# Editing a helical minibinder against Entamoeba invadens amoebiasin-2

Target, putative amoebiasin-2: MNISLLFVLLIGAFSVKTRLTEKENEKVIKVKLEDTIEINVRTNPTTGYDWNMKLNNAKLILSSDTTTAVPHEPSMVGFPSDRLFVLKPQEPGTTIIELNYIRPWMPDNAARKLKYTIIIQ

Starting binder, 73 residues: MTKKELKKKLNKFSKAYAKFNDVQDEFLIDFYKYAKENGDKEGLEELEEVTKIFFIMRMKMIIFFFKMDKKLQ

Computed backbone of the complex, before any changes:
Amino acid sequence: MNISLLFVLLIGAFSVKTRLTEKENEKVIKVKLEDTIEINVRTNPTTGYDWNMKLNNAKLILSSDTTTAVPHEPSMVGFPSDRLFVLKPQEPGTTIIELNYIRPWMPDNAARKLKYTIIIQ
Amino acid sequence: MTKKELKKKLNKFSKAYAKFNDVQDEFLIDFYKYAKENGDKEGLEELEEVTKIFFIMRMKMIIFFFKMDKKLQ
């Protein structure tokens, strides 16, 4: 194997980040086992609502769950935030990601629902 | 009107309120960006004041929905 071919093989092994938002709701998304899935959704806990995630199997795991305020002046209160879920494939197969926008004391009464079907290849 | 029927109306109200908050937040974000990009200091001051009003209203509405959800279980 020459150096140029080895370099091409190393580049081909890099993982890809698949970025999802509410716009990809109800879609089927194909990813590779080495990829990372990012789901970025708008939230505002000052409304009493936030996202609850459900995974139908362990073929994906949630590796990170962070919330970042949308830019605003420090004197402004109650501005929305963006919540970033980072998920990593564990094995080939299909996983369904459900996100329900709920008040915590009313988990069965979602104001919004998102569904992503992830095919891990 | 039964308790069950009133609970259904409360759920409809709370979902409409969630949608209203989404639209409100979208405007706040868009107007903030617009005002910053255009140097609209008066607009930023108006936004600062109105967000305080919205926050107070939201705190009261959270308490209201919690109490009503319990009452109509």

The site is mostly loops. Target T46, T47 and Y49 lie in the middle, between the V70–P80 loop, which displays M76 and F79, and a stretch carrying R103, W105 and N109. The binder lays two helices across this surface. All structures and binding outcomes here are computed, not measured.

## Design 1: S14D/L28M/I62V

In the starting binder, S14 on helix 1 hydrogen-bonds to target Y49 and R103, and L28 rests against target F79. On helix 2, I62 touches target T47 and G48. Introduced into the binder, S14D/L28M/I62V improves the predicted affinity, and all three edits are carried forward.

D14 forms a salt bridge with target R103 and still hydrogen-bonds to Y49. M28 stays on target F79, while V62 meets target T47 and W105. The new charge pair is a plausible source of the gain, though no edit is tested alone.

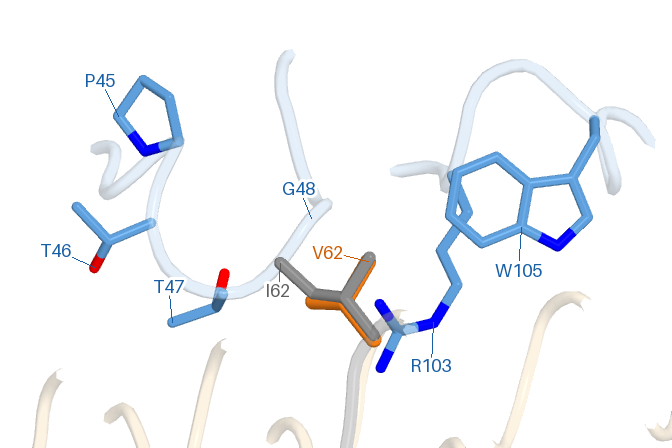
I62V near target T47, G48 and W105, with the old side chain gray, the new one orange and target residues blue. Each close-up shows one of several predicted models, with close polar atoms joined by dashes; some don't hold up in repeat predictions, and the text doesn't count them.

## Design 2: F66Y

Binder F66, late in helix 2, lies against target W105. In this binder, F66Y does not appreciably alter predicted binding, and it is not kept.

Tyrosine makes the same contact. The ring probably does the work, with the hydroxyl adding little.

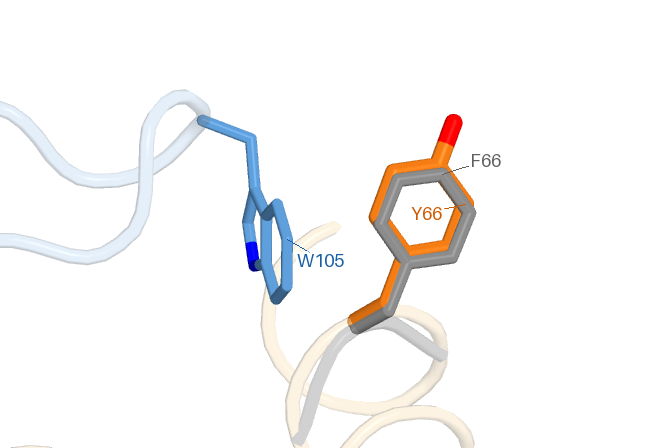
F66Y beside target W105.

## Design 3: E48K/F66Y

F66Y returns beside target W105, joined by a charge reversal at helix 2 residue E48, which hydrogen-bonds to target S75 and touches S75 and M76. Relative to the best design so far, E48K/F66Y leaves the modelled association about the same. Neither edit is kept.

K48 loses the hydrogen bond but still lies along both target residues, suggesting that neither this bond nor the negative charge is essential.

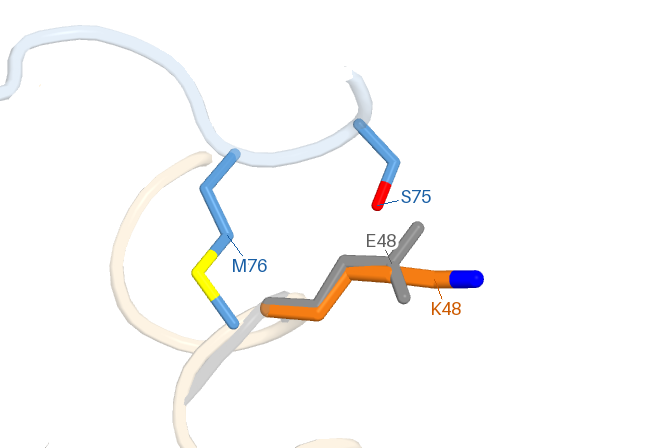
E48K with target S75 and M76.

## Design 4: L47I/K52N/F66H

All three edits fall on helix 2. L47 contacts target M76 and F79, K52 grazes target S75 and V77, and F66 meets target W105. The predicted interaction between the target and this variant suffers, so design 1 stands.

N52 hydrogen-bonds to the target backbone at S75 and V77, and H66 to target W105. However, binder positions 32, 47 and 51 all lose contact with target F79. Looser packing around that ring may outweigh the added polar bonds.

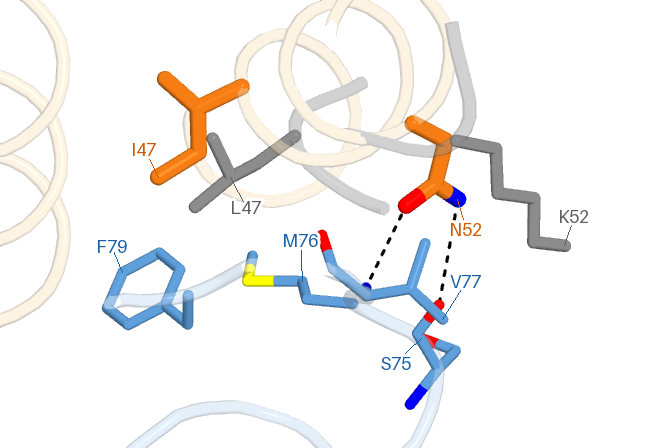
K52N and L47I with target S75, M76, V77 and F79.

## Design 5: D25Y/Y32H/F65S

On helix 1, D25 hydrogen-bonds to target N44 and touches P80, while Y32 nestles among target P71, H72, E73, M76 and F79 and hydrogen-bonds to E73. F65 on helix 2 contacts target R103. With D25Y/Y32H/F65S, the predicted affinity is severely compromised, and the edits are dropped.

The binder cannot be placed reliably on the target, so there are no new contacts to explain the loss or divide it among the edits.

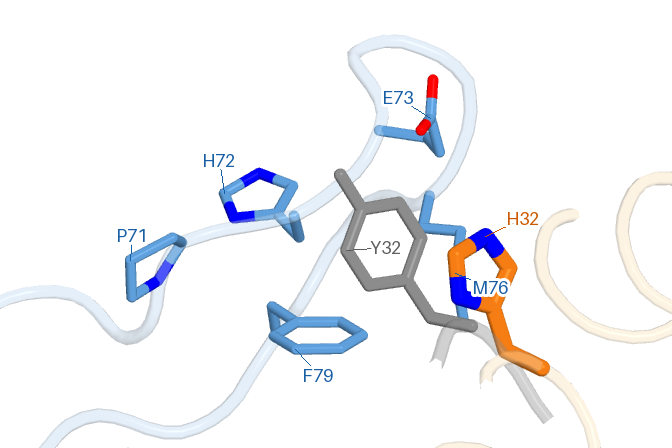
Y32H with target P71, H72, E73, M76 and F79.

## Design 6: D14S/D22E/T51S

Helix 1 residues D14 and D22 form salt bridges with target R103 and R112, respectively, and T51 on helix 2 touches target F79. In this binder, D14S/D22E/T51S sharply reduces predicted binding and is discarded.

S14 hydrogen-bonds to target Y49 and R103 but offers no charge, and E22 only brushes target Y101 and R112. S51 gives up target F79 for a backbone hydrogen bond to V77. Losing the charge at 14 together with the threonine methyl at 51 may explain the drop.

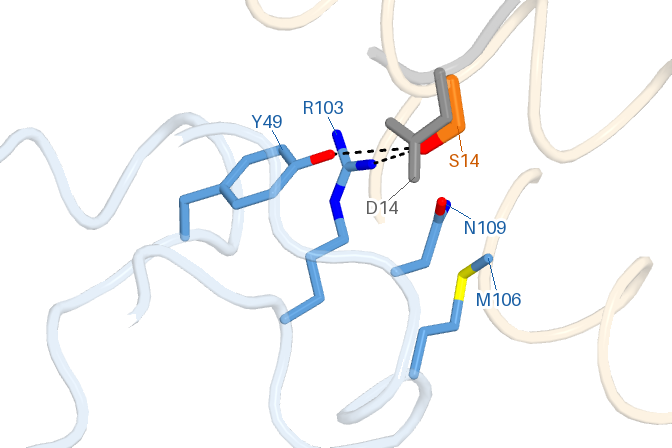
D14S with target Y49, R103, M106 and N109.

## Design 7: R58S

R58, midway along helix 2, leans on target T47 and hydrogen-bonds to the backbone of G78. Relative to the best design so far, R58S makes little difference to the computed association, and R58 stays.

Serine scarcely reaches target T46 and T47, while binder D25 gains packing against target N44. The arginine's contacts appear to add little net benefit.

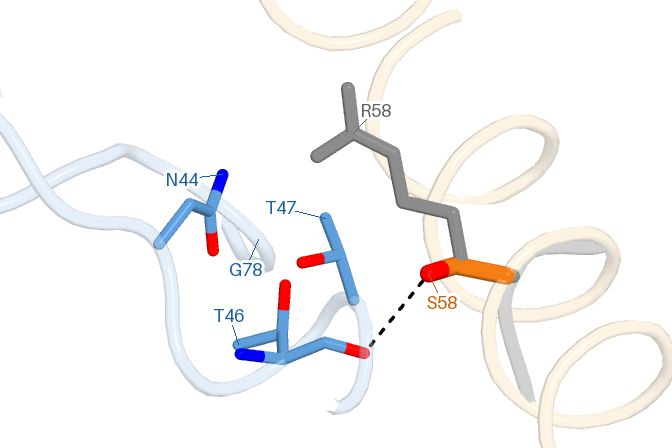
R58S with target N44, T46, T47 and G78.

## Design 8: Y32W/L47Q/E48R

Binder Y32, L47 and E48 all touch target M76, and the first two also reach target F79. The modelled interaction with the Y32W/L47Q/E48R variant suffers, and the edits are set aside.

W32 retains target P71, H72 and the hydrogen bond to E73, but leaves M76 and F79. Q47 also loses target F79, while R48 still hydrogen-bonds to target S75. A bulkier ring and a polar replacement for leucine probably cover this hydrophobic patch less well.

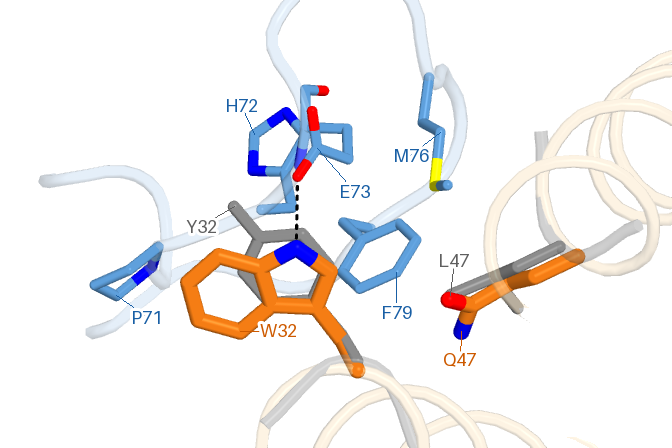
Y32W and L47Q with target P71, H72, E73, M76 and F79.

## Design 9: K15R

K15 on helix 1 lies against target N109 and hydrogen-bonds to it. Introduced into the binder, K15R improves the predicted affinity and is carried forward.

Arginine keeps those contacts and extends over target A110 and A111, while binder N11 gains a backbone hydrogen bond with target N109. The broad guanidinium group likely covers this turn better than lysine's small tip.

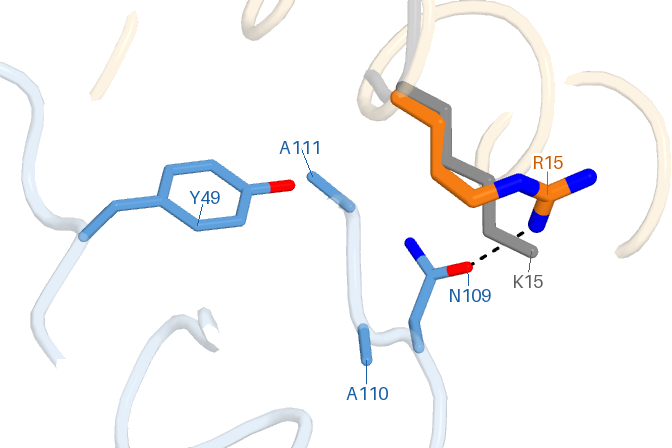
K15R with target Y49, N109, A110 and A111.

## Design 10: Y17E/D22A

On helix 1, Y17 makes only glancing contact with target R103, and D22 pairs with target R112. In this binder, Y17E/D22A boosts predicted binding, and both edits are kept.

E17 joins binder D14 in forming salt bridges with target R103, while A22 has no lasting contact. Target R42 gains a salt bridge from binder E26 and packing from binder I29. These additions seem to outweigh the lost bridge to target R112, though the edits cannot be credited separately.

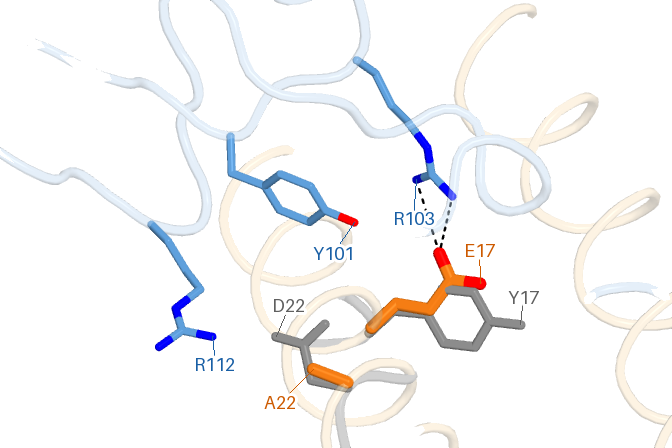
D22A and Y17E with target Y101, R103 and R112.

## Design 11: R15S

Binder R15 spans target N109, A110 and A111. The predicted interaction between the target and the R15S variant suffers, so arginine stays.

Serine still hydrogen-bonds to target N109 and touches A111, but no longer packs against N109 or A110. Together with design 9, this suggests that coverage of the turn matters beyond the hydrogen bond.

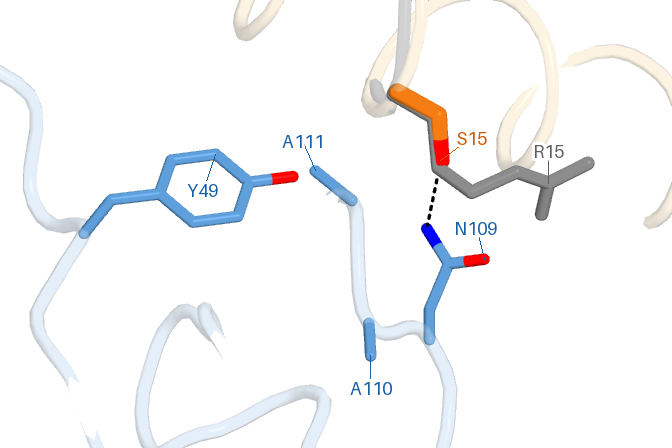
R15S with target Y49, N109, A110 and A111.

## Design 12: L44V

L44 on helix 2 just reaches target M76. With L44V, the predicted affinity is essentially conserved, and the edit is not adopted.

Valine touches target E73, but binder E48 comes close to that like charge and binder Y32 loses target F79. Small gains and losses may cancel at this edge of the interface.

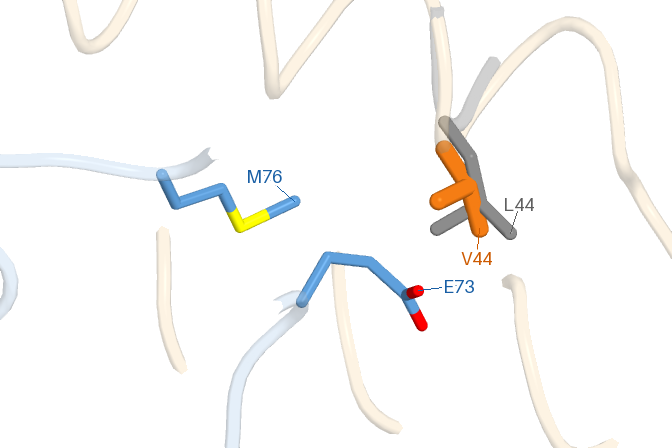
L44V with target E73 and M76.

## Design 13: Y32T/F65R

Binder Y32 sits in the target loop between P71 and F79, while binder F65 now only skims target R103 and W105. In this binder, Y32T/F65R greatly reduces predicted binding and is rejected.

T32 hardly reaches target M76 and F79, and R65 puts a positive charge beside target R103. Binder D14 also loses its hydrogen bond to target Y49. Lost aromatic packing and charge repulsion could both contribute.

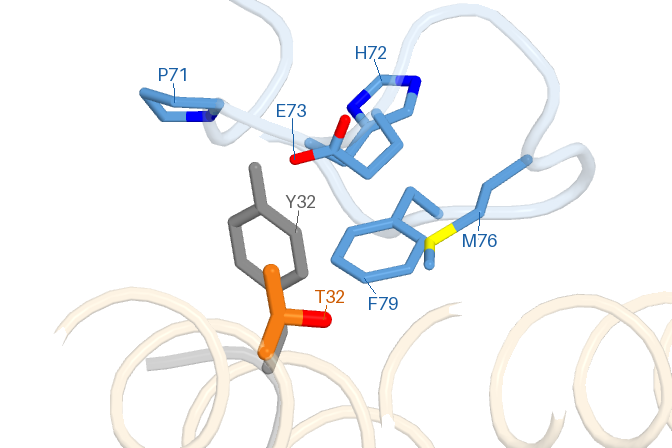
Y32T with target P71, H72, E73, M76 and F79.

## Design 14: A18V

A18 on helix 1 sits against target Y49. Relative to the best design so far, A18V greatly weakens the modelled association, and alanine stays.

Valine touches target Y49 and A111, and the contacts of neighbouring binder residues N11, D14 and R15 shift. These changes do not readily explain so large a loss. The branched side chain may be too bulky here, and valine also favors helices less than alanine does.

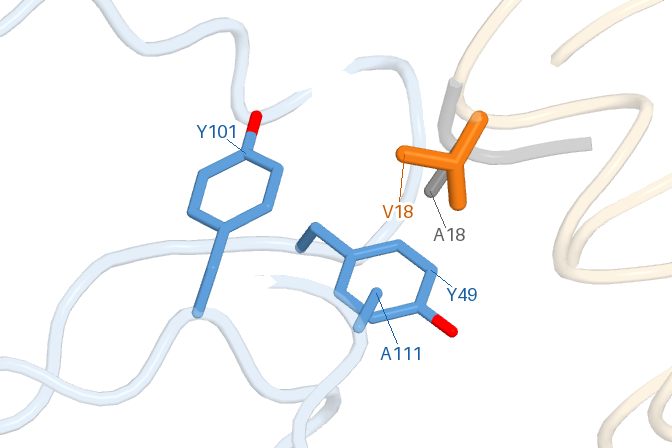
A18V with target Y49, Y101 and A111.

## Design 15: K19R

K19 on helix 1 has marginal contact with target A111. The predicted interaction with the K19R variant is essentially unaffected, and the edit is not kept.

Arginine finds no steady partner, so this position probably lies outside the working interface.

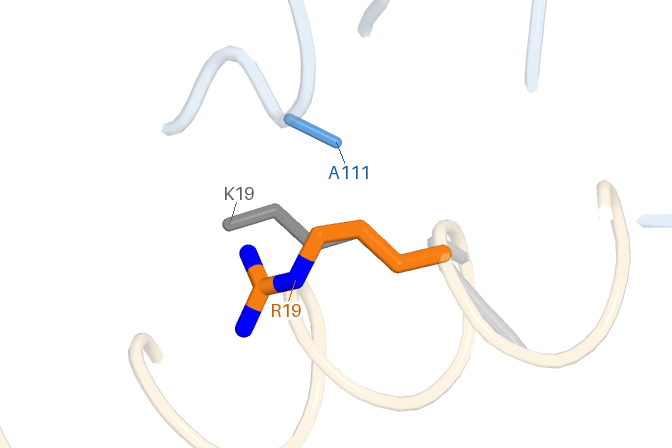
K19R near target A111.

## Design 16: D25Y/E48N

Binder D25 hydrogen-bonds to target N44 beside P80, and binder E48 to target S75 beside M76. Introduced together, D25Y/E48N severely compromises the predicted affinity, and neither edit is kept.

Y25 lies against target R42, N44 and P80 without the hydrogen bond, and N48 retains only target M76. Since position 48 tolerates lysine and D25Y also appears in design 5, the bulky tyrosine is the likelier cause, though it is never tested alone.

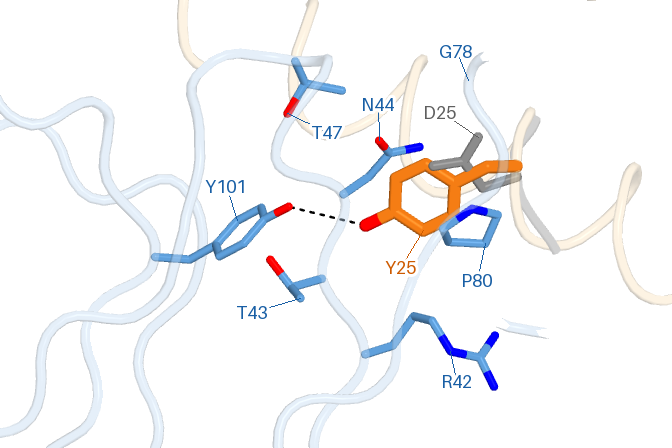
D25Y with target R42, N44, T47 and P80.

## The best design

Design 10 is the best overall: MTKKELKKKLNKFDRAEAKFNAVQDEFMIDFYKYAKENGDKEGLEELEEVTKIFFIMRMKMVIFFFKMDKKLQ

It carries S14D/K15R/Y17E/D22A/L28M/I62V and is predicted to bind far better than the starting binder, with a confidently modelled interface.

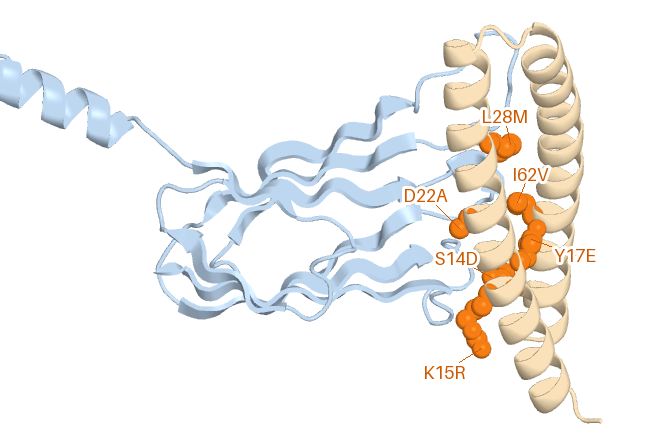
The final complex, with the target pale blue, the binder pale orange and side chains that differ from the start as orange spheres.

## What this target wants from a binder

The predictions favor acidic side chains at binder positions 14 and 17, facing target R103, and an arginine at binder position 15 to cover target N109–A111. In the middle, they favor small residues: binder A18 against target Y49, and binder D25 hydrogen-bonding to target N44. Around target M76 and F79, the preferred arrangement is binder Y32 supported by M28, L47 and T51. Binder position 66 accepts phenylalanine or tyrosine against target W105. Of these positions, only 15, 18 and 66 are tested singly, so the other preferences are inferred from combined edits.

Binder positions 19, 44 and 58 tolerate the edits tried, and a salt bridge from 22 appears dispensable. The predictions argue against extra bulk at 18 or 25, short side chains at 15 or 32, positive charge beside target R103, and trading the hydrophobic packing around target F79 for polar contacts.